Researcher: The target is a bacterial cupin: MRAEDLIERLGLQPHPEGGWYRETWRAPSADGGRGAGTAIYYLLARGQRSHWHRVDASEIWLHHAGAALRLLTARDGVMRTRRLGTDWAAGELPQAVVAPGEWQAAEVDGDWVLVSCVVAPAFSFDGFEMAPPGWTPDGV

The starting minibinder is: NERERQARADAEQMMEAIRYMIKHPDDASTKELYGIIKKFEDLYGEAYAPEVRELYEELREKERRQ

The two are predicted to dock like this:
């Protein structure tokens, strides 16, 4: 299975942060505001990454298939790396939570990785911020 | 240098995503799309001023057809 095949089969589109996604669920909202949550499929192929960004809500990353995903987060100058996957003996875990306002980035350790990302409350591009070019987390 | 190459690749990927969203606006409203183009402009605007102008024009044209 190649990344291109998954992109076509799942109807994925490019994401402004990098990689490929499709929103699969958005909780209804009675007043047109933010609902309880959203879910997407998210795919990174070799050489792609989720660039440093943050959202104004909690985000859950759930590993489904492919290589391990390296999830990087940063808060208050402290950087953290987690490997998402199913190789328990190598210390991989299939789930991670990123706090509201925490900077995050992701890379793939192989040809491709497929995850879901759940955002609660519902994802909004108004609450989405990408880091400028050349930016790294403070705390050098 | 590598830093400049990476920034160019990042900008081009974000532009590709924005153009796709303009063509297929199911995931983002027109208001959100103007906001995303503004974010791109804030991040890359000086180096990509003609492209930013084109993105706004594409979105305005899409609005006229709706």
């Amino acid at each position: 299975m190649r990344a291109e095949d998954l992109i076509e089969r799942l109807g994925l589109q490019p994401h402004p942060e990098g990689g490929w996604y499709r929103e699969t669920w958005r909780a209804p909202s009675a007043d047109g505001g933010r609902g309880a949550g959203t879910a997407i499929y998210y795919l990174l192929a070799r050489g792609q990454r989720s660039h440093w960004h943050r959202v104004d809500a909690s985000e859950i990353w759930l590993h489904h298939a492919g290589a391990a995903l390296r999830l990087l987060t940063a808060r208050d100058g402290v950087m953290r790396t987690r490997r998402l996957g199913t190789d328990w003996a190598a210390g991989e875990l299939p789930q991670a939570v990123v706090a509201p306002g925490e900077w995050q980035a992701a890379e793939v350790d192989g040809d491709w990785v497929l995850v879901s990302c759940v955002v609660a409350p519902a994802f909004s591009f108004d609450g989405f911020e990408m880091a400028p070019p050349g930016w790294t987390p403070d705390g050098v | 240098n590598e830093r400049e190459r990476q920034a160019r690749a990042d900008a081009e990927q974000m532009m590709e995503a924005i153009r796709y969203m303009i063509k297929h606006p199911d995931d983002a409203s027109t208001k959100e799309l103007y906001g995303i183009i503004k974010k791109f402009e804030d991040l890359y605007g000086e180096a990509y001023a003609p492209e930013v102008r084109e993105l706004y024009e594409e979105l305005r044209e899409k609005e006229r057809r709706q």

Modeller: All structures and outcomes here are model predictions, untested by experiment.

Researcher: Does tryptophan in place of the binder's Met21 leave predicted affinity intact?

Modeller: No, predicted affinity drops. Like methionine, this first-helix tryptophan rests against the target's Pro16, Tyr21 and Phe125, and it adds a hydrogen bond to that tyrosine. These contacts don't explain the loss, though the rigid ring may be harder to accommodate. The starting sequence remains the working design.

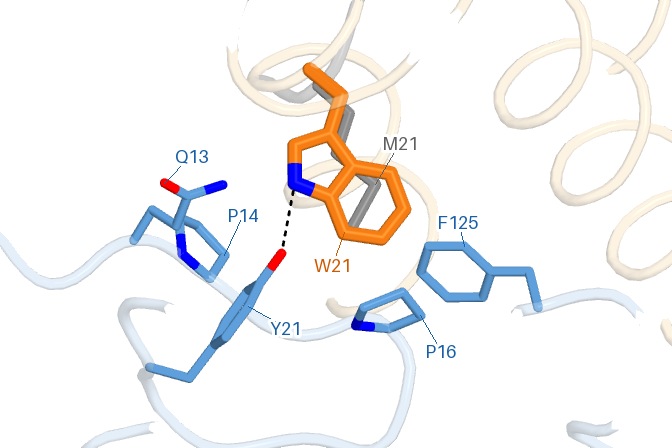
Tryptophan (orange) in place of Met21 (gray), with target residues (blue) including Pro16, Tyr21 and Phe125. Each close-up shows one of several predicted models, with close polar atoms joined by dashes; the text goes by what most predictions agree on, which may be fewer bonds.

Researcher: Evaluate leucine in place of Ala17, aspartate in place of both Ala28 and Glu32, and phenylalanine in place of Leu43.

Modeller: Computed affinity decreases sharply. In the first helix, Ala17 nestles against target Pro14, His15 and Pro16, whereas leucine reaches only Pro14, and the binder shifts. Binder position 28 also loses target Phe125. Crowding at 17 is plausible, but this step doesn't isolate it.

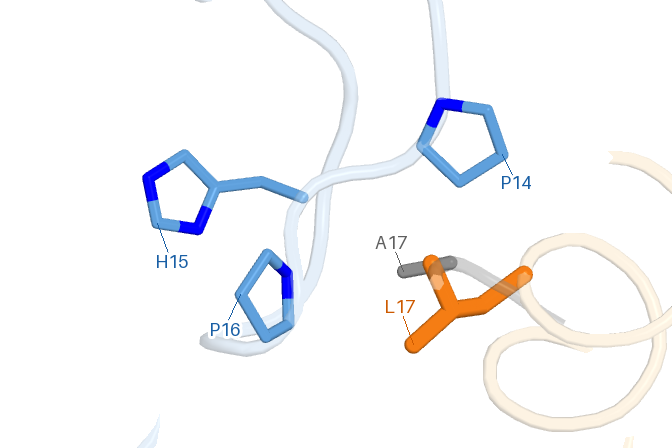
Leucine in place of Ala17, beside target Pro14, His15 and Pro16.

Researcher: Would one anticipate weaker binding with serine in place of Met14, phenylalanine in place of Tyr20, tyrosine in place of Leu43 and threonine in place of Tyr44?

Modeller: Yes, much weaker binding is anticipated, and the binder cannot be placed reliably. Shrinking Met14 and Tyr44 may remove nonpolar cover from the target's Pro16, Met130 and Pro133.

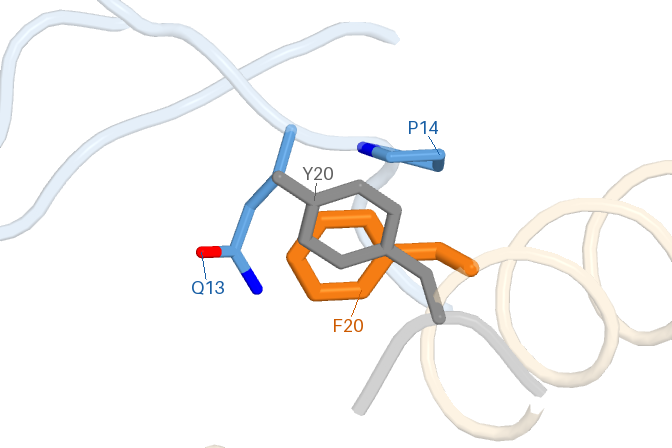
Phenylalanine in place of Tyr20, overlaid on the earlier pose beside target Gln13 and Pro14.

Researcher: Does predicted affinity survive tyrosine in place of Ala7, lysine in place of the binder's Gln13, and leucine in place of both Tyr20 and Asp27?

Modeller: No, it falls steeply. The binder docks differently: position 13 moves from target Gly18 to Phe125 and Asp126, and position 20 from target Gln13 and Pro14 to Met130. The new contacts apparently cannot make up for the original arrangement.

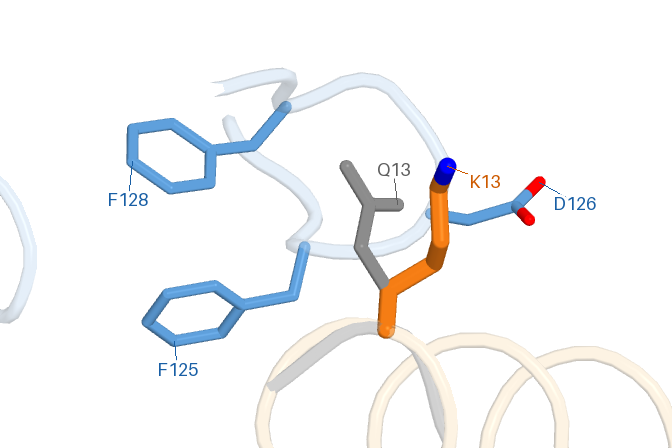
Lysine in place of Gln13 near target Phe125, Asp126 and Phe128, with the old binder overlaid on the new pose.

Researcher: Evaluate tyrosine in place of Arg3, glutamate in place of Ala7, proline in place of Ala17 and serine in place of Leu43.

Modeller: Modelled affinity decreases greatly, with no dependable bound arrangement. Proline lacks the backbone hydrogen a helix needs, so it may distort the first helix where alanine meets target Pro14 through Pro16.

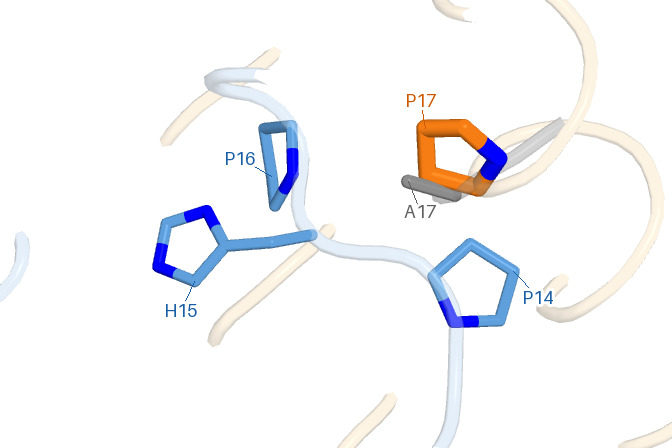
Proline in place of Ala17, beside target Pro14, His15 and Pro16.

Researcher: Would one expect weaker binding with threonine in place of Tyr20, tyrosine in place of Lys39, glutamate in place of Leu43 and arginine in place of Tyr44?

Modeller: Yes, far weaker binding is expected, and the docking is uncertain. In the second helix, Leu43 and Tyr44 lie against target Pro132 and Pro133, nonpolar rings that probably suit charged partners poorly.

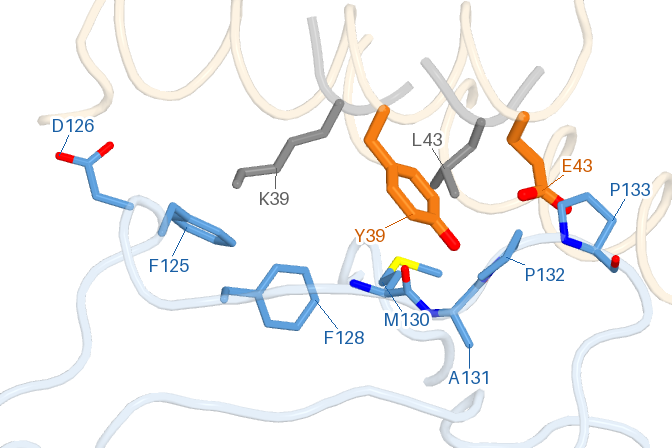
Tyrosine in place of Lys39 and glutamate in place of Leu43, overlaid on the earlier pose near target Phe128 and Pro132.

Researcher: Is predicted affinity intact with tryptophan in place of Ala7, asparagine in place of Asp10, isoleucine in place of Ala17 and glutamine in place of Asp27?

Modeller: No, it drops heavily, and no trustworthy complex emerges. Enlarging the alanines may crowd the interface, while the aspartates' hydrogen bonds to target His51 and Gln13 may also suffer.

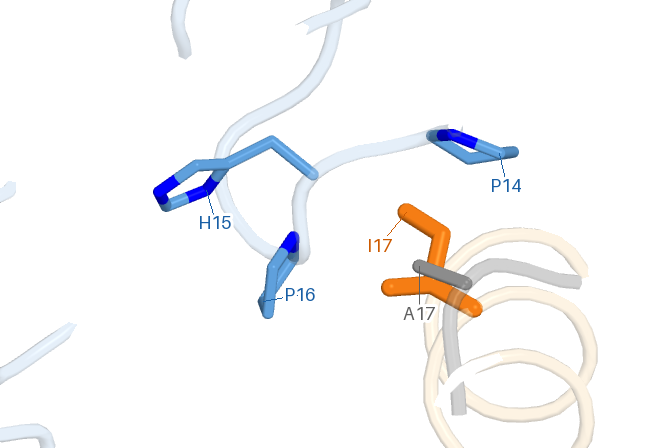
Isoleucine in place of Ala17, beside target Pro14, His15 and Pro16.

Researcher: Assess asparagine in place of Asp10, tryptophan in place of Met14, histidine in place of Ala17 and tyrosine in place of Leu43.

Modeller: Predicted affinity decreases severely, again without a reliable placement. Met14 and Ala17 both touch target Pro16, where bulky rings may not fit, though no single replacement can be blamed.

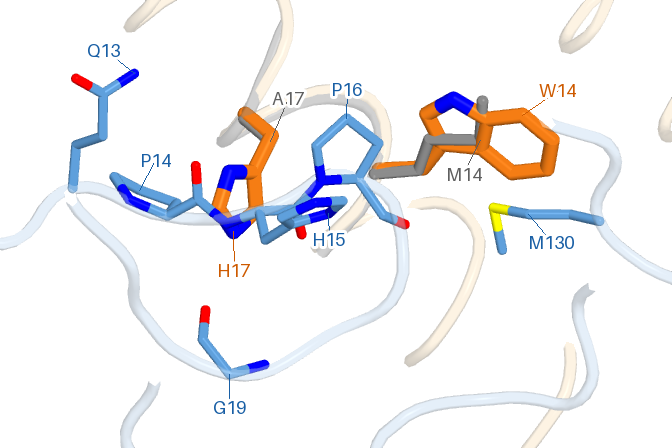
Histidine in place of Ala17 and tryptophan in place of Met14, overlaid on the earlier pose near target Pro16 and Met130.

Researcher: Would one anticipate weaker binding with isoleucine in place of Gln6, lysine in place of Glu16, arginine in place of Tyr20 and glutamate in place of Lys39?

Modeller: No, comparable binding is anticipated. Lys16 still touches target Pro14, Arg20 hydrogen-bonds to target Gln13, and position 39 switches its hydrogen bond from the backbone of target Phe128 to that of Met130. These sites may be tolerant, or the effects may cancel. The working design stays unchanged.

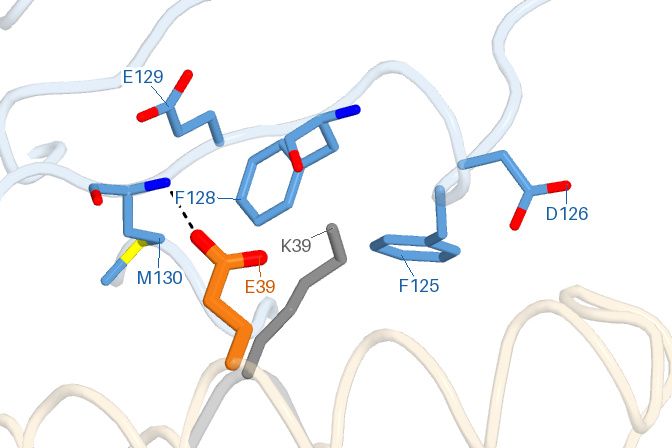
Glutamate in place of Lys39, near target Phe128, Glu129 and Met130.

Researcher: Does methionine in place of Glu32 leave computed affinity intact?

Modeller: No, it drops sharply. This second-helix glutamate only grazes target Ser124 and Phe125, while methionine settles against Phe125. That added contact doesn't account for the loss; perhaps the position benefits from an acidic group.

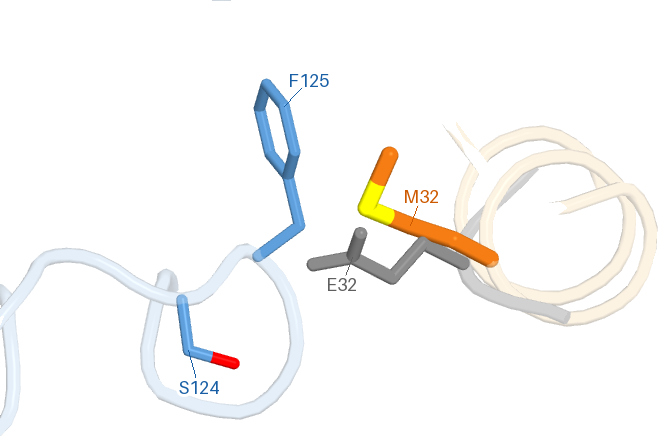
Methionine in place of Glu32, beside target Ser124 and Phe125.

Researcher: Evaluate glutamate in place of both Arg3 and Asp27, and arginine in place of both Gln6 and Lys39.

Modeller: Predicted affinity decreases. Arg6 sits near target Arg49, which probably repels it, and positions 3 and 27 lose their hydrogen bonds to target Gly134 and Gln13. Arg39 preserves lysine's bond to the backbone of target Phe128.

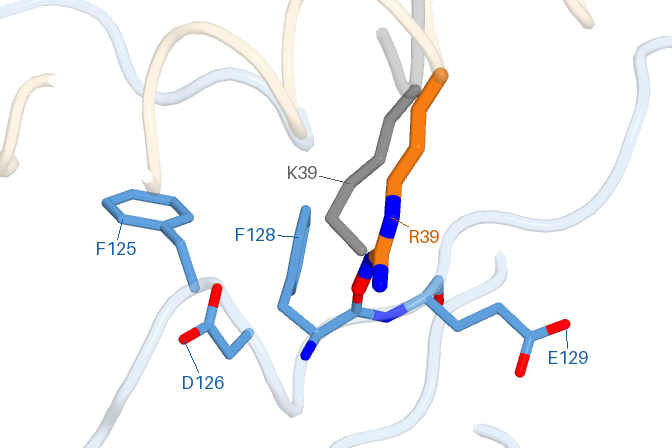
Arginine in place of Lys39, near target Phe128 and Glu129.

Researcher: Would one anticipate weaker binding with leucine in place of Ile36?

Modeller: No, one would anticipate better binding. From the second helix, isoleucine touches target Phe125, while leucine reaches Phe128 too. Branching farther from the backbone probably fits these aromatic rings better. Nearby, binder Lys31 gains a salt bridge to target Asp126, and binder Glu32 a hydrogen bond to target Ser124. Leu36 enters the working design.

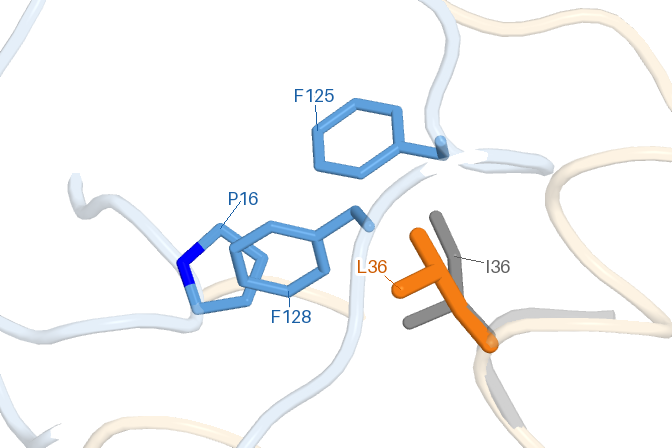
Leucine in place of Ile36, among target Pro16, Phe125 and Phe128.

Researcher: Is predicted affinity preserved with glutamate in place of Asp10, methionine in place of Glu16, arginine in place of Lys31 and phenylalanine in place of Tyr44?

Modeller: It actually increases. Glu10 stays against target His51, trading a hydrogen bond there and a salt bridge with target Arg49 for a bond to the backbone of target Gly134, perhaps through its longer reach. Binder Arg3 and Gln6 gain contacts on that same loop. Met16, Arg31 and Phe44 retain their respective target partners, Pro14, Asp126 and Pro133. The replacements share the credit and all carry forward.

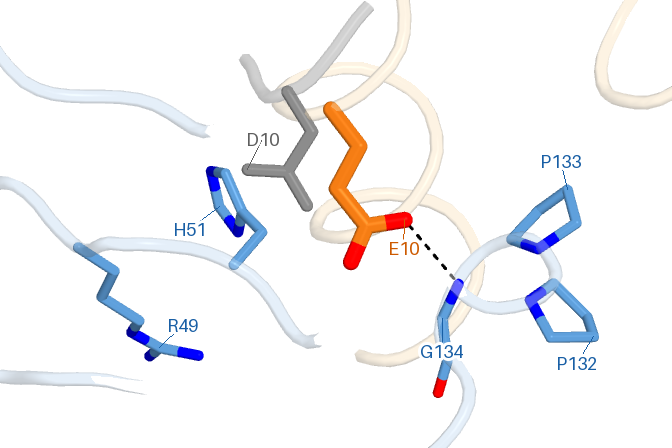
Glutamate in place of Asp10, near target Arg49, His51 and Gly134.

Researcher: Evaluate isoleucine in place of Gly35.

Modeller: There is no discernible effect on predicted affinity. Glycine makes no lasting contact, whereas isoleucine reaches target Phe125 and Asp126 from the second helix. Losses elsewhere, including binder Leu36's contact with target Phe128, may offset this. The working design keeps glycine.

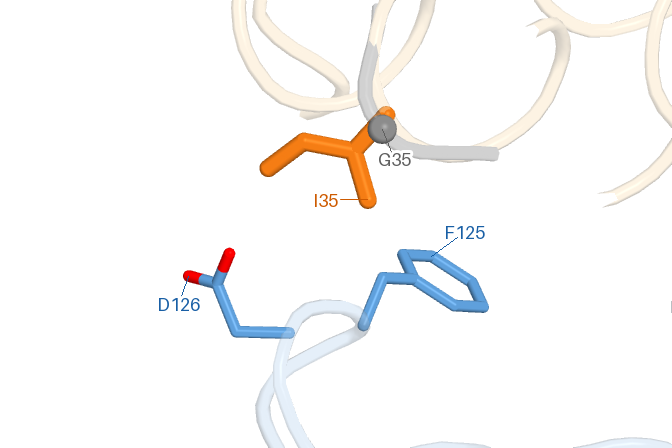
Isoleucine in place of Gly35, beside target Phe125 and Asp126.

Researcher: Would one expect weaker binding with phenylalanine in place of Leu36?

Modeller: Yes, much weaker binding is expected. The ring touches target Pro16 and Phe125 but gives up Phe128, and binder Met21 loses target Phe125. With isoleucine also trailing leucine, shape seems to matter here beyond simple hydrophobicity.

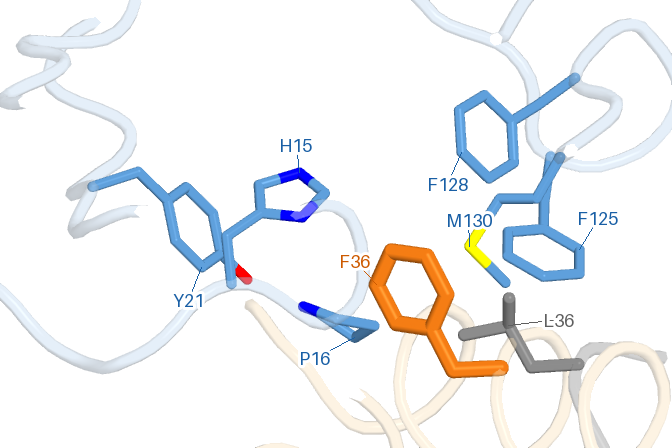
Phenylalanine in place of Leu36, among target Pro16, Phe125 and Phe128.

Researcher: Does modelled affinity hold with tyrosine in place of Glu10, valine in place of both Asp27 and Leu43, and arginine in place of Glu32?

Modeller: No, it falls steeply. Arg32 exchanges its contacts with target Phe125 for a salt bridge to target Asp126. Tyr10 finds new partners, but binder positions 3, 6 and 10 all let go of target Gly134, which may outweigh those gains.

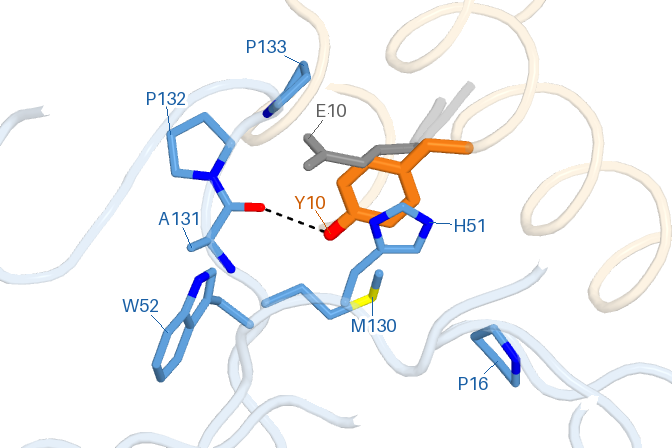
Tyrosine in place of Glu10, near target His51, Met130, Ala131 and Pro133.

Researcher: Assess threonine in place of Asp27, aspartate in place of Glu32, valine in place of Leu33 and isoleucine in place of Gly35.

Modeller: Computed affinity increases. Thr27, in the binder's loop, lies against target Gln13, which aspartate was only brushing. Asp32 and Ile35 both meet target Phe125, while Val33 has no stable target partner. Ile35 alone makes little difference, so the gain presumably involves the other replacements or their combination. All join the working design.

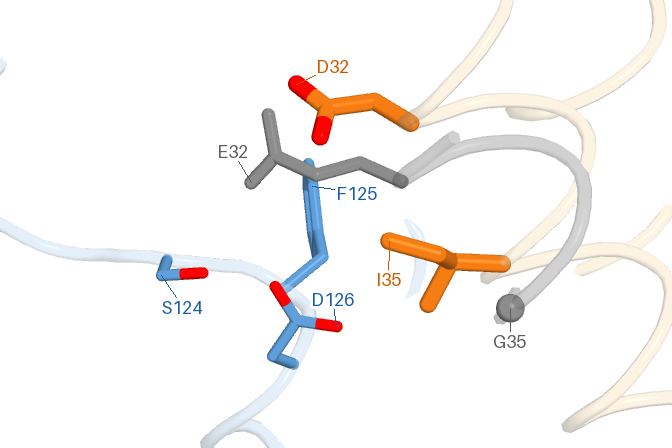
Aspartate in place of Glu32 and isoleucine in place of Gly35, beside target Ser124, Phe125 and Asp126.

Researcher: Would one anticipate weaker binding with serine in place of the binder's Gln6 and Gln13, tyrosine in place of Met14 and leucine in place of Asp32?

Modeller: Yes, far weaker binding is anticipated. The serines, probably too short, lose the glutamines' hydrogen bonds to the target backbone at Trp135 and His15. Binder Arg31 also loses its salt bridge. Leu32 still touches target Phe125, but removing the acid echoes the methionine step.

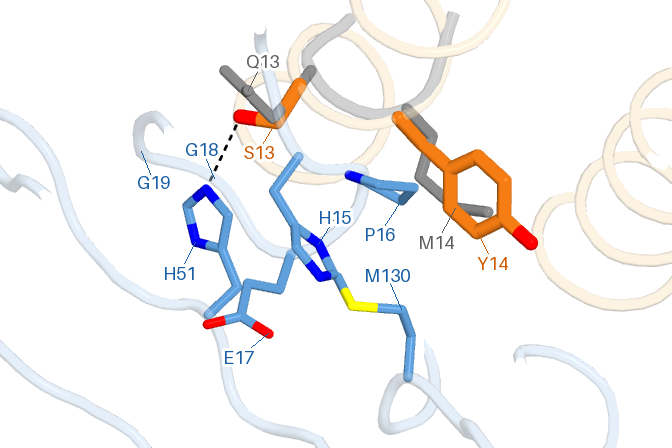
Serine in place of Gln13 and tyrosine in place of Met14, near target His15, Pro16, His51 and Met130.

Researcher: Which design comes out best overall?

Modeller: The working design with Glu10, Met16, Thr27, Arg31, Asp32, Val33, Ile35, Leu36 and Phe44, predicted to bind far better than the start: NERERQARAEAEQMMMAIRYMIKHPDTASTRDVYILIKKFEDLFGEAYAPEVRELYEELREKERRQ

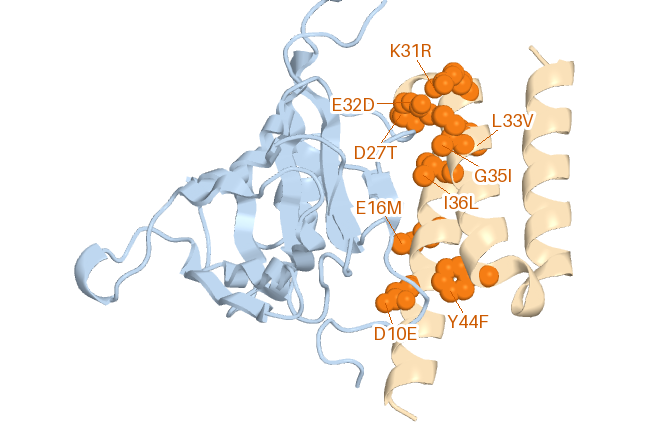
The final complex, with the target pale blue, the binder pale orange and side chains that differ from the start as orange spheres.

Researcher: What does this target want from a binder?

Modeller: The predictions favor a closely fitted nonpolar core: binder Met14 and Met21 around target Pro16, a small Ala17 against target Pro14 through Pro16, and Leu36 against target Phe125 and Phe128. Leu36 is the only improvement isolated by a single replacement. Binder Leu43 and Phe44 extend this surface over target Met130 and Pro133.

Around the core, they favor long polar side chains at binder positions 3, 6, 10, 13 and 39 to reach the target's backbone, a positive charge at 31 facing target Asp126, and an acid at 32.

They disfavor tryptophan at binder position 21, phenylalanine at 36 and methionine at 32. With less certainty, because the replacements come in groups, they also argue against bulk or proline at 17 and a positive charge beside target Arg49.